Biochemist: The target is a DC-UbP/UBTD2 N-terminal domain-containing protein from Rhynchospora: MGCAGSTPSGAEETPKKLRKPKPWKHTEAITVEQLRQMRDEFWDTSPHYGGRKEIWDALKAATEADLSLAQAIIDSAGIIVSNPDLSLCYDALGNKYELPKFVLSEPTNLIRDS

The starting design is a 70-residue minibinder: SMEEALAEILKLVANNERLRRRFLKAAIEYTAVMREIRRNGATPETEREAEELKKEMLKIYREALAALAQ

Computed backbone of the complex, before any changes:
């Protein structure tokens, strides 16, 4: 009786395959510390403008994980991926989550030291 | 391999909301520990924390397998 109107989620469970973001270049070279500050500000402020905290936490974790763990996080959170690099995602309630390039990957002109 | 283990875990927890939430929590915590390691370097404590979280994810895998056997 537990399967009335519901499949065992096989058709809905096919994972969307994530891919690495394409290389990108920032308009100006920035340092690792500047990038970290930009990322911290984004993750600290974006939840105030919409979406669910649980989804924002999962997205932050996914962007920092390798691809296989990122896939597991995205699938476990029920995040609907529109762009495989995670730049555009939705949750089951229809909230939209847009992630800028600088949280998805490092720019090619990153300054590592000084 | 870690990739094979993660794929198996995903299949097993797909139909168990409680196990899926526990896995997600452990995975998020694991990424936070790895962030700390990336920013500040590994210490014996952060290495232990990372290992404990890997063990928790494996424990969830075993629990999902046991639930399937019922």

Where do they meet?

Structural biologist: On a mostly helical surface of the target, where A58, A61, L69, A72, I73, S76 and A77 lie beside charged residues such as D57, K60 and E64. The binder's first helix rests near target S68, L69 and A72, while its second runs from S76 toward R36 and D40. All structures and outcomes here are computed, so they are plausible predictions that no measurement has confirmed.

Biochemist: Is I28L expected to increase affinity for the target?

Structural biologist: No, a large decrease is expected. I28, on the binder's second helix, fits against target D57, A58 and A61. Leucine keeps only D57, and the binder shifts. The two side chains are the same size, so the position of the branch probably matters against these small alanines.

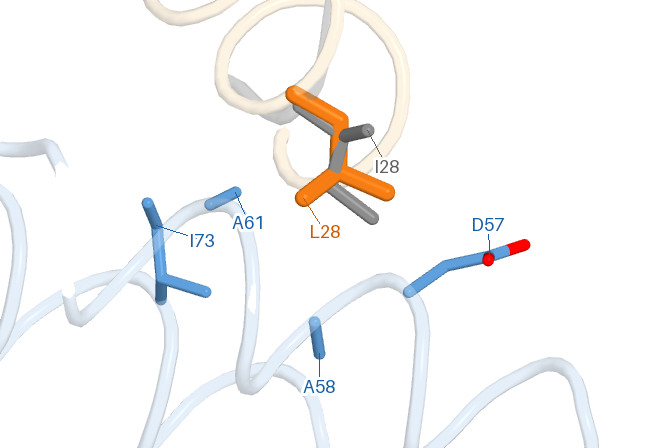
I28L beside target D57, A58, A61 and I73, with the old side chain gray, the new one orange and target residues blue. Only one of the repeated predictions is pictured each time, with dashes for its possible hydrogen bonds; some don't hold up in repeat predictions, and the text doesn't count them.

Biochemist: How does Y30M affect recognition?

Structural biologist: Recognition is predicted to suffer. Methionine touches target L69 just as tyrosine does, but along the same helix, binder L24 loses target S76 and binder R39 loses its salt bridge to target D40. Despite some new contacts from the first helix, the ring may seat the binder better than a flexible chain does.

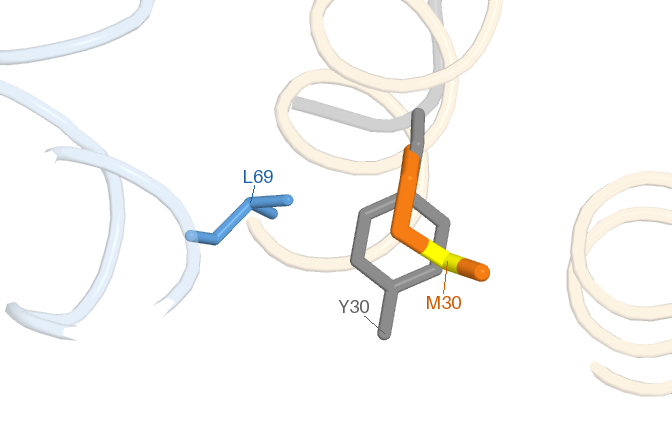
Y30M beside target L69.

Biochemist: Is F23H+Y30V a poorer binder than the starting design?

Structural biologist: Yes, far poorer in the prediction. The original rings lie against target A72 and L69, and the mutant has no reliable docking arrangement. A more polar residue at 23 and a smaller one at 30 could both weaken the hydrophobic face, but their effects can't be separated.

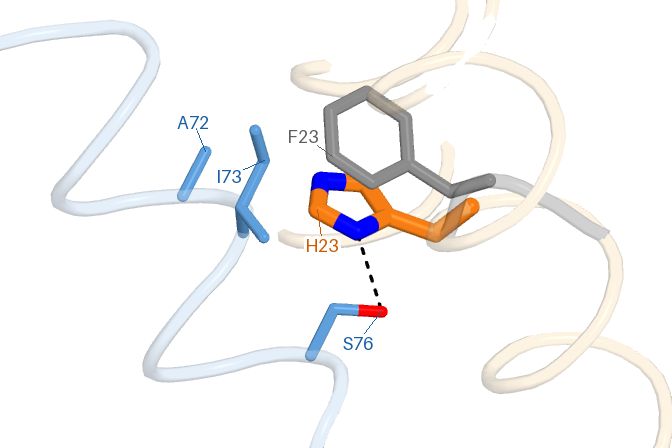
F23H beside target A72, I73 and S76.

Biochemist: R20Y+T31M: keep or toss?

Structural biologist: Toss; predicted binding worsens. Tyrosine at 20 still meets target S76, and methionine at 31 extends threonine's contact with target A61 to E64, A65 and L69. However, binder L6, L10 and L24 each lose a contact. The extra reach may come at the expense of the surrounding fit.

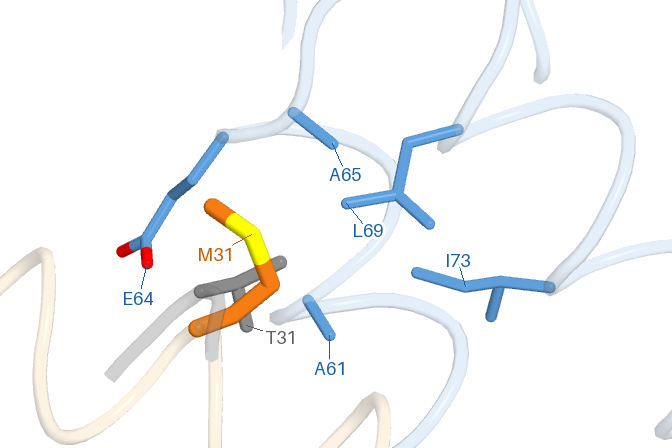
T31M among target A61, E64, A65, L69 and I73.

Biochemist: Should E3Y raise affinity?

Structural biologist: Yes, an increase is expected. Near the start of the first helix, glutamate touches only target S68, whereas tyrosine also covers L69. A ring plausibly suits that leucine better than a carboxylate does. The helix trades some contacts and gains a hydrogen bond from binder S1 to target S68. This mutant becomes the current lead.

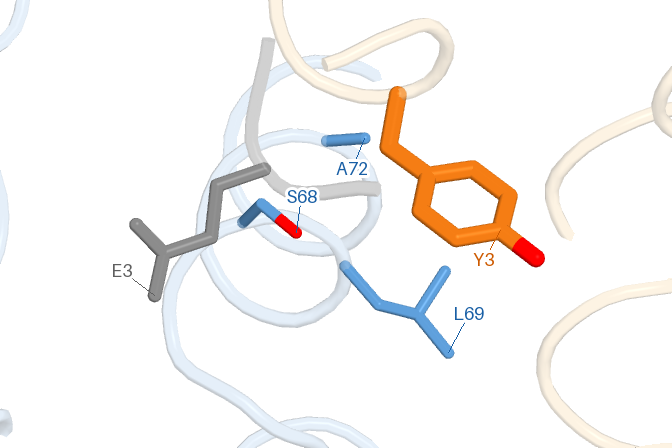
E3Y beside target S68, L69 and A72, with the old binder laid onto the new pose.

Biochemist: What does F23L+R39T do to recognition?

Structural biologist: It is predicted to suffer badly. In the current lead, F23 rests against target A72 and S76, and binder R39 pairs with target D40, though it also lies near the positive target R36. The mutant has no dependable placement. Losing the ring, the salt bridge or both could be responsible.

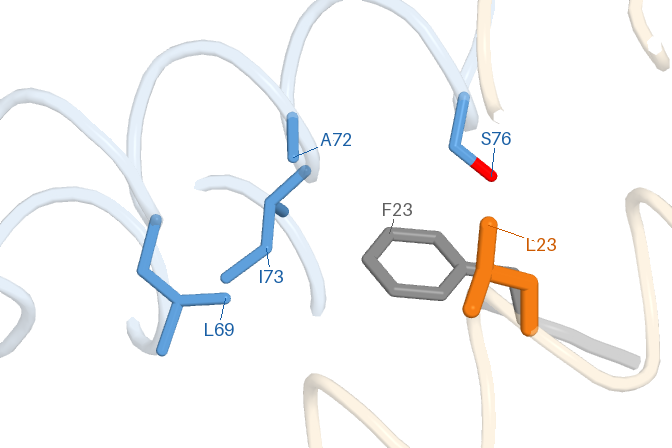
F23L beside target L69, A72, I73 and S76.

Biochemist: Is T31V+Y61E a poorer binder than the current lead?

Structural biologist: No, it is predicted to bind better, and becomes the current lead. Valine swaps threonine's hydroxyl for a methyl, keeps target A61 and adds E64. The pose shifts, bringing binder Y3 onto target A65 and D66 and binder L6 onto L69, while the S1 hydrogen bond disappears. Binder position 61, on the third helix, has no lasting target contact either way. That makes valine the more obvious explanation, but neither substitution is tested alone.

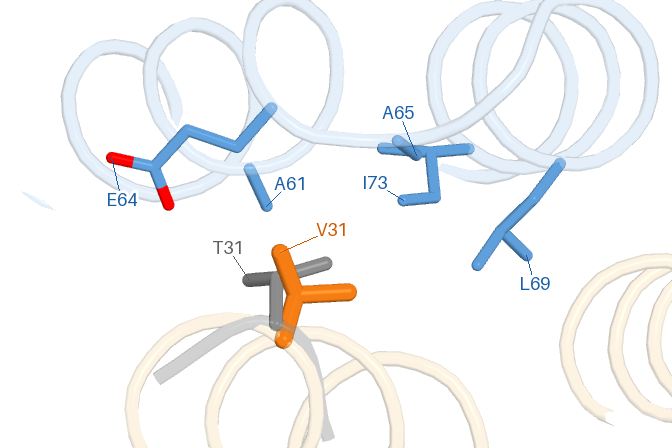
T31V among target A61, E64, A65, L69 and I73.

Biochemist: Keep or toss L24S?

Structural biologist: Toss; predicted binding falls sharply. L24, on the second helix, spans target I73, S76 and A77, while serine only grazes S76. It is probably too short and polar to cover the hydrophobic surface of I73 and A77.

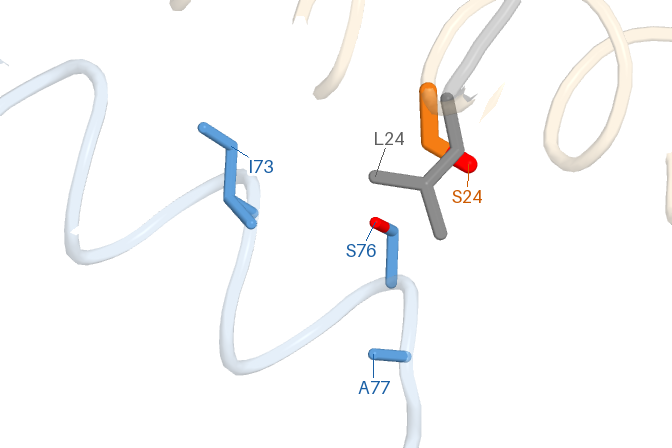
L24S beside target I73, S76 and A77.

Biochemist: Is higher affinity expected from L6P?

Structural biologist: No, a decrease is expected. Leucine touches target L69, but proline makes no consistent contact. The binder shifts, and its Y3 leaves target A65 and D66. Proline also lacks the backbone NH used in helical hydrogen bonding, so it may distort the first helix.

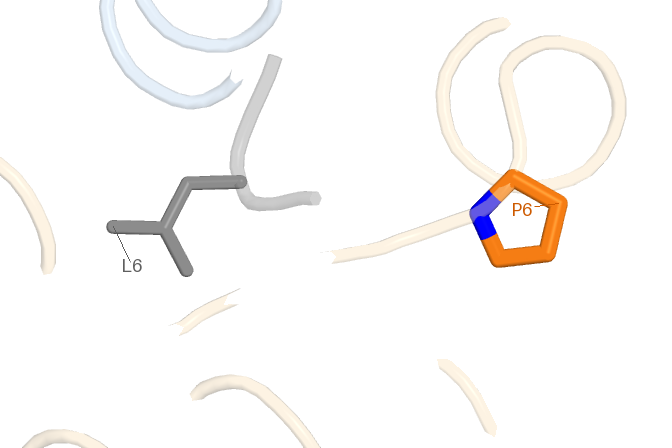
L6P, with the old binder laid onto the new pose and no target residue close enough to be drawn.

Biochemist: How well does L10P+L24F recognise the target?

Structural biologist: Less well, by prediction. Proline at 10 keeps target A72 but trades I73 for D75. Phenylalanine at 24 keeps A77 but leaves I73 and S76 for E54 and A58. Both positions thus give up target I73, which may outweigh a new salt bridge from binder R21 to target E54. The proline could also disturb its helix.

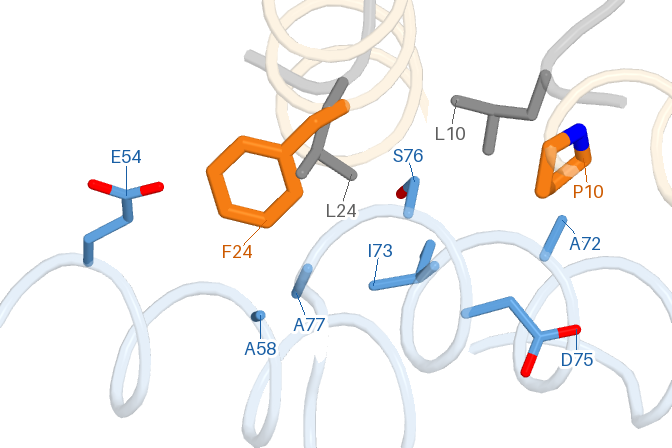
L10P+L24F among target E54, A58, A72, I73, D75, S76 and A77.

Biochemist: Is L24I a poorer binder than the current lead?

Structural biologist: Yes, it is predicted to be much poorer. Isoleucine retains target S76 but loses I73 and A77. Being hydrophobic is apparently not enough here: leucine, which branches farther from the backbone, seems to have the shape needed to span all three.

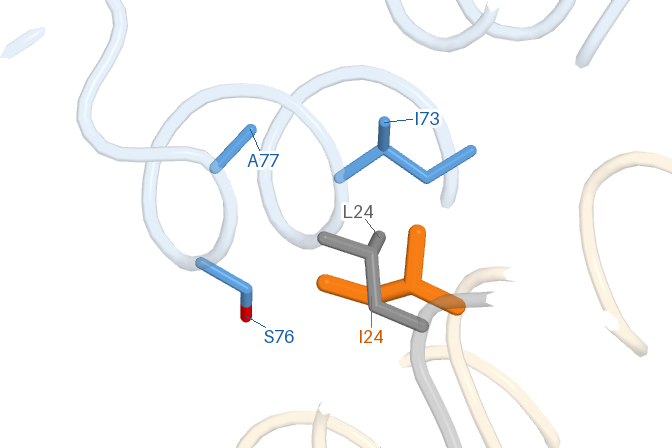
L24I beside target I73, S76 and A77.

Biochemist: And I28V+V31D, keep or toss?

Structural biologist: Toss; modelled binding is far worse. The binder adopts a different pose. Valine at 28 meets target A61 and E64 but loses D57 and A58. Aspartate at 31 leaves A61 and E64 for L69 and sits near target D66, another negative charge. Repulsion and the shorter side chain at 28 may both contribute.

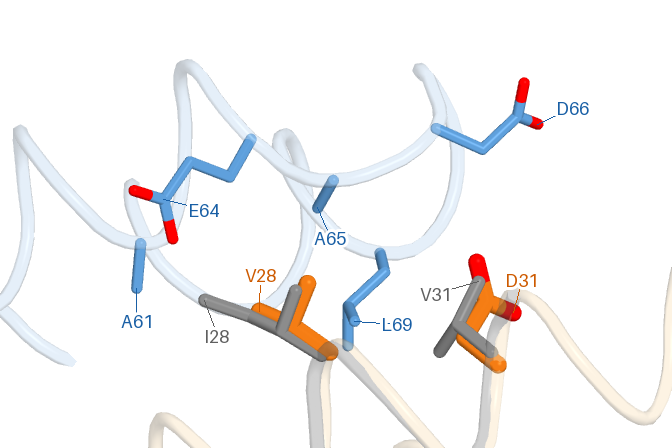
I28V+V31D among target A61, E64, A65, D66 and L69, with the old binder laid onto the new pose.

Biochemist: Would R20Y+R35Y increase affinity?

Structural biologist: No, a large decrease is expected. Binder R20 hydrogen-bonds to the backbone of target S76, whereas tyrosine hardly reaches that residue. At 35, tyrosine still touches target E64 and avoids arginine's charge clash with target K60, but gives up the E64 salt bridge. The rings may simply fit these polar spots poorly.

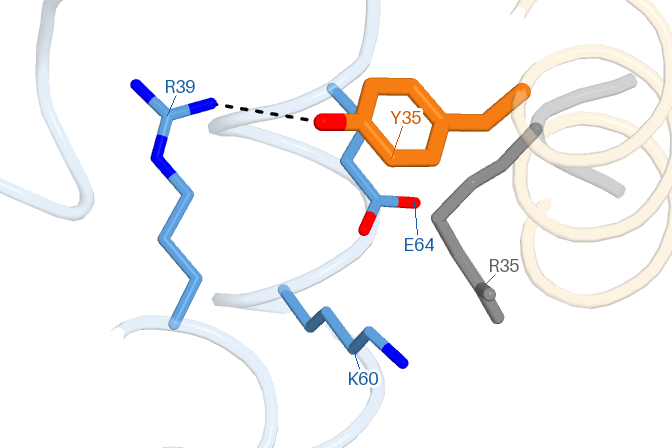
R35Y beside target R39, K60 and E64.

Biochemist: What is the effect of R20E+R35A on recognition?

Structural biologist: Recognition is predicted to improve, making this the current lead. Glutamate at 20 hydrogen-bonds to target S76, replacing arginine's bond to its backbone. Alanine at 35 still touches target E64, with neither the salt bridge nor the repulsion from K60. Binder L10 also gains target S76, and V31 gains A65. Tyrosine removes that repulsion too, so charge relief alone is no guarantee. Alanine's small size or the polar contact at 20 may matter as well.

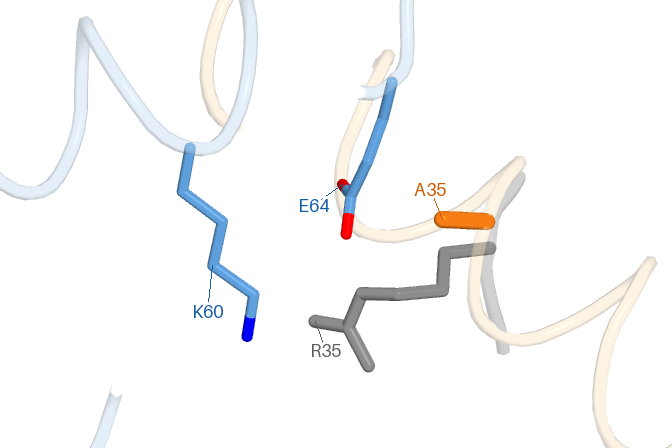
R35A beside target K60 and E64.

Biochemist: Is E20R+K25R a poorer binder than the current lead?

Structural biologist: No, it is predicted to be about equivalent, so the current lead stays. Arginine at 20 again bonds to the backbone of target S76. Lysine at 25 has no regular partner, while arginine there forms a salt bridge with target D57. Meanwhile, binder R39 loses its bridge to target D40, and the first helix loses some contacts. Gains and losses may cancel.

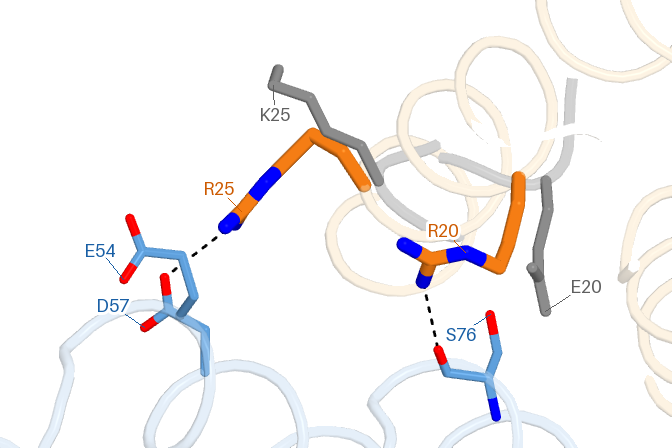
E20R+K25R beside target E54, D57 and S76.

Biochemist: L6K+L24A: keep or toss?

Structural biologist: Toss; predicted binding drops steeply. Lysine at 6 loses leucine's contact with target L69, and alanine at 24 keeps S76 without reaching I73 or A77. The binder shifts and makes other contacts, which apparently don't compensate. This agrees with the single substitutions at both positions, though it doesn't show which loss costs more.

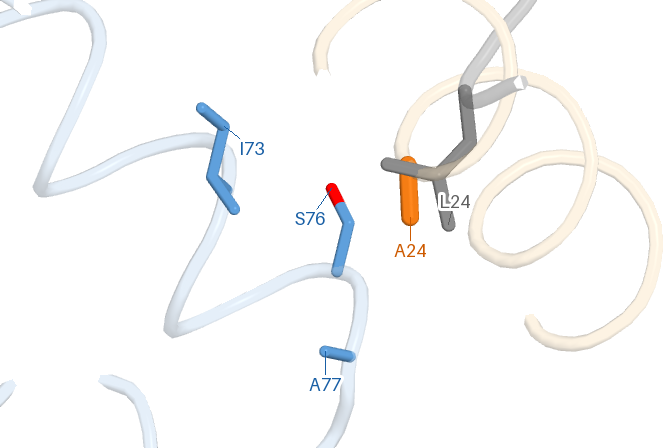
L24A beside target I73, S76 and A77.

Biochemist: Is L6I+V31A expected to raise affinity?

Structural biologist: No, a large decrease is expected. Isoleucine at 6 still touches target L69, but alanine at 31 keeps only A61, losing E64 and A65. Binder A7 and L10 also lose contacts. Alanine may be too small, although isoleucine could also be unsettling the first helix.

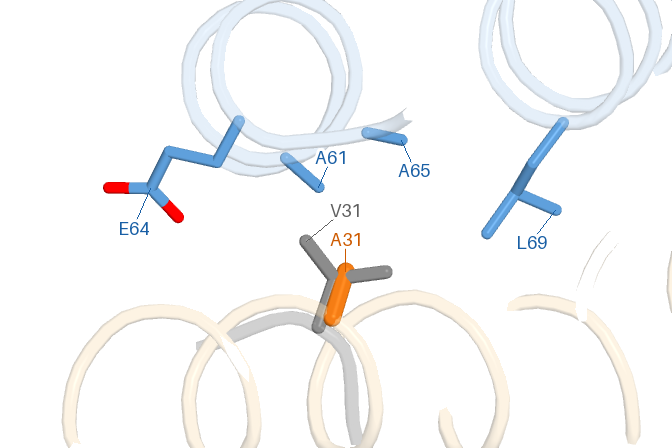
V31A beside target A61, E64, A65 and L69.

Biochemist: Which design is best overall?

Structural biologist: The one carrying E3Y+R20E+T31V+R35A+Y61E, which is predicted to bind far better than the start, with a confidently modelled interface: SMYEALAEILKLVANNERLERRFLKAAIEYVAVMAEIRRNGATPETEREAEELKKEMLKIEREALAALAQ

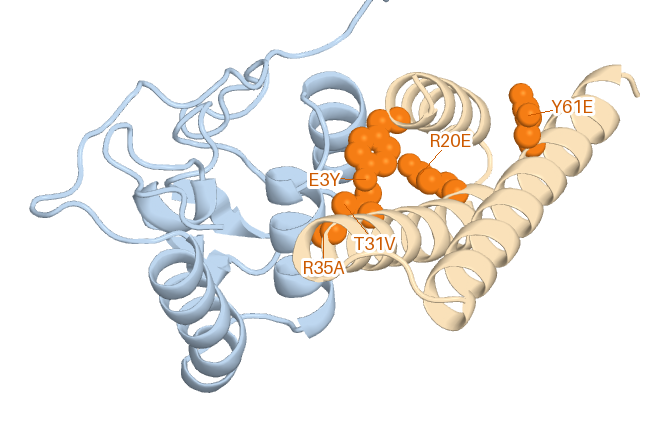
The whole final complex, with the target pale blue, the binder pale orange and side chains that differ from the start as orange spheres.

Biochemist: So what does this target want from a binder?

Structural biologist: The predictions favor closely fitted hydrophobic side chains on two helices. The clearest preferences are binder L24 over target I73, S76 and A77, and binder I28 against target D57, A58 and A61. Even swapping leucine and isoleucine is costly at either position.

On the first helix, they favor tyrosine at 3 and leucine at 6 around target L69, with L10 covering target A72 and I73. Tyrosine is preferred to methionine at 30. Paired substitutions give less certain support to F23, to valine at 31 against target A61, E64 and A65, and to a small residue at 35. Position 20 seems to suit a hydrogen-bonding partner for target S76, either glutamate or arginine, and binder R39 supplies a salt bridge to target D40.

The predictions argue against proline in the first helix and against shrinking or reshaping the side chains at 24 and 28. With less certainty, they also disfavor tyrosine at 20 and a negative charge at 31.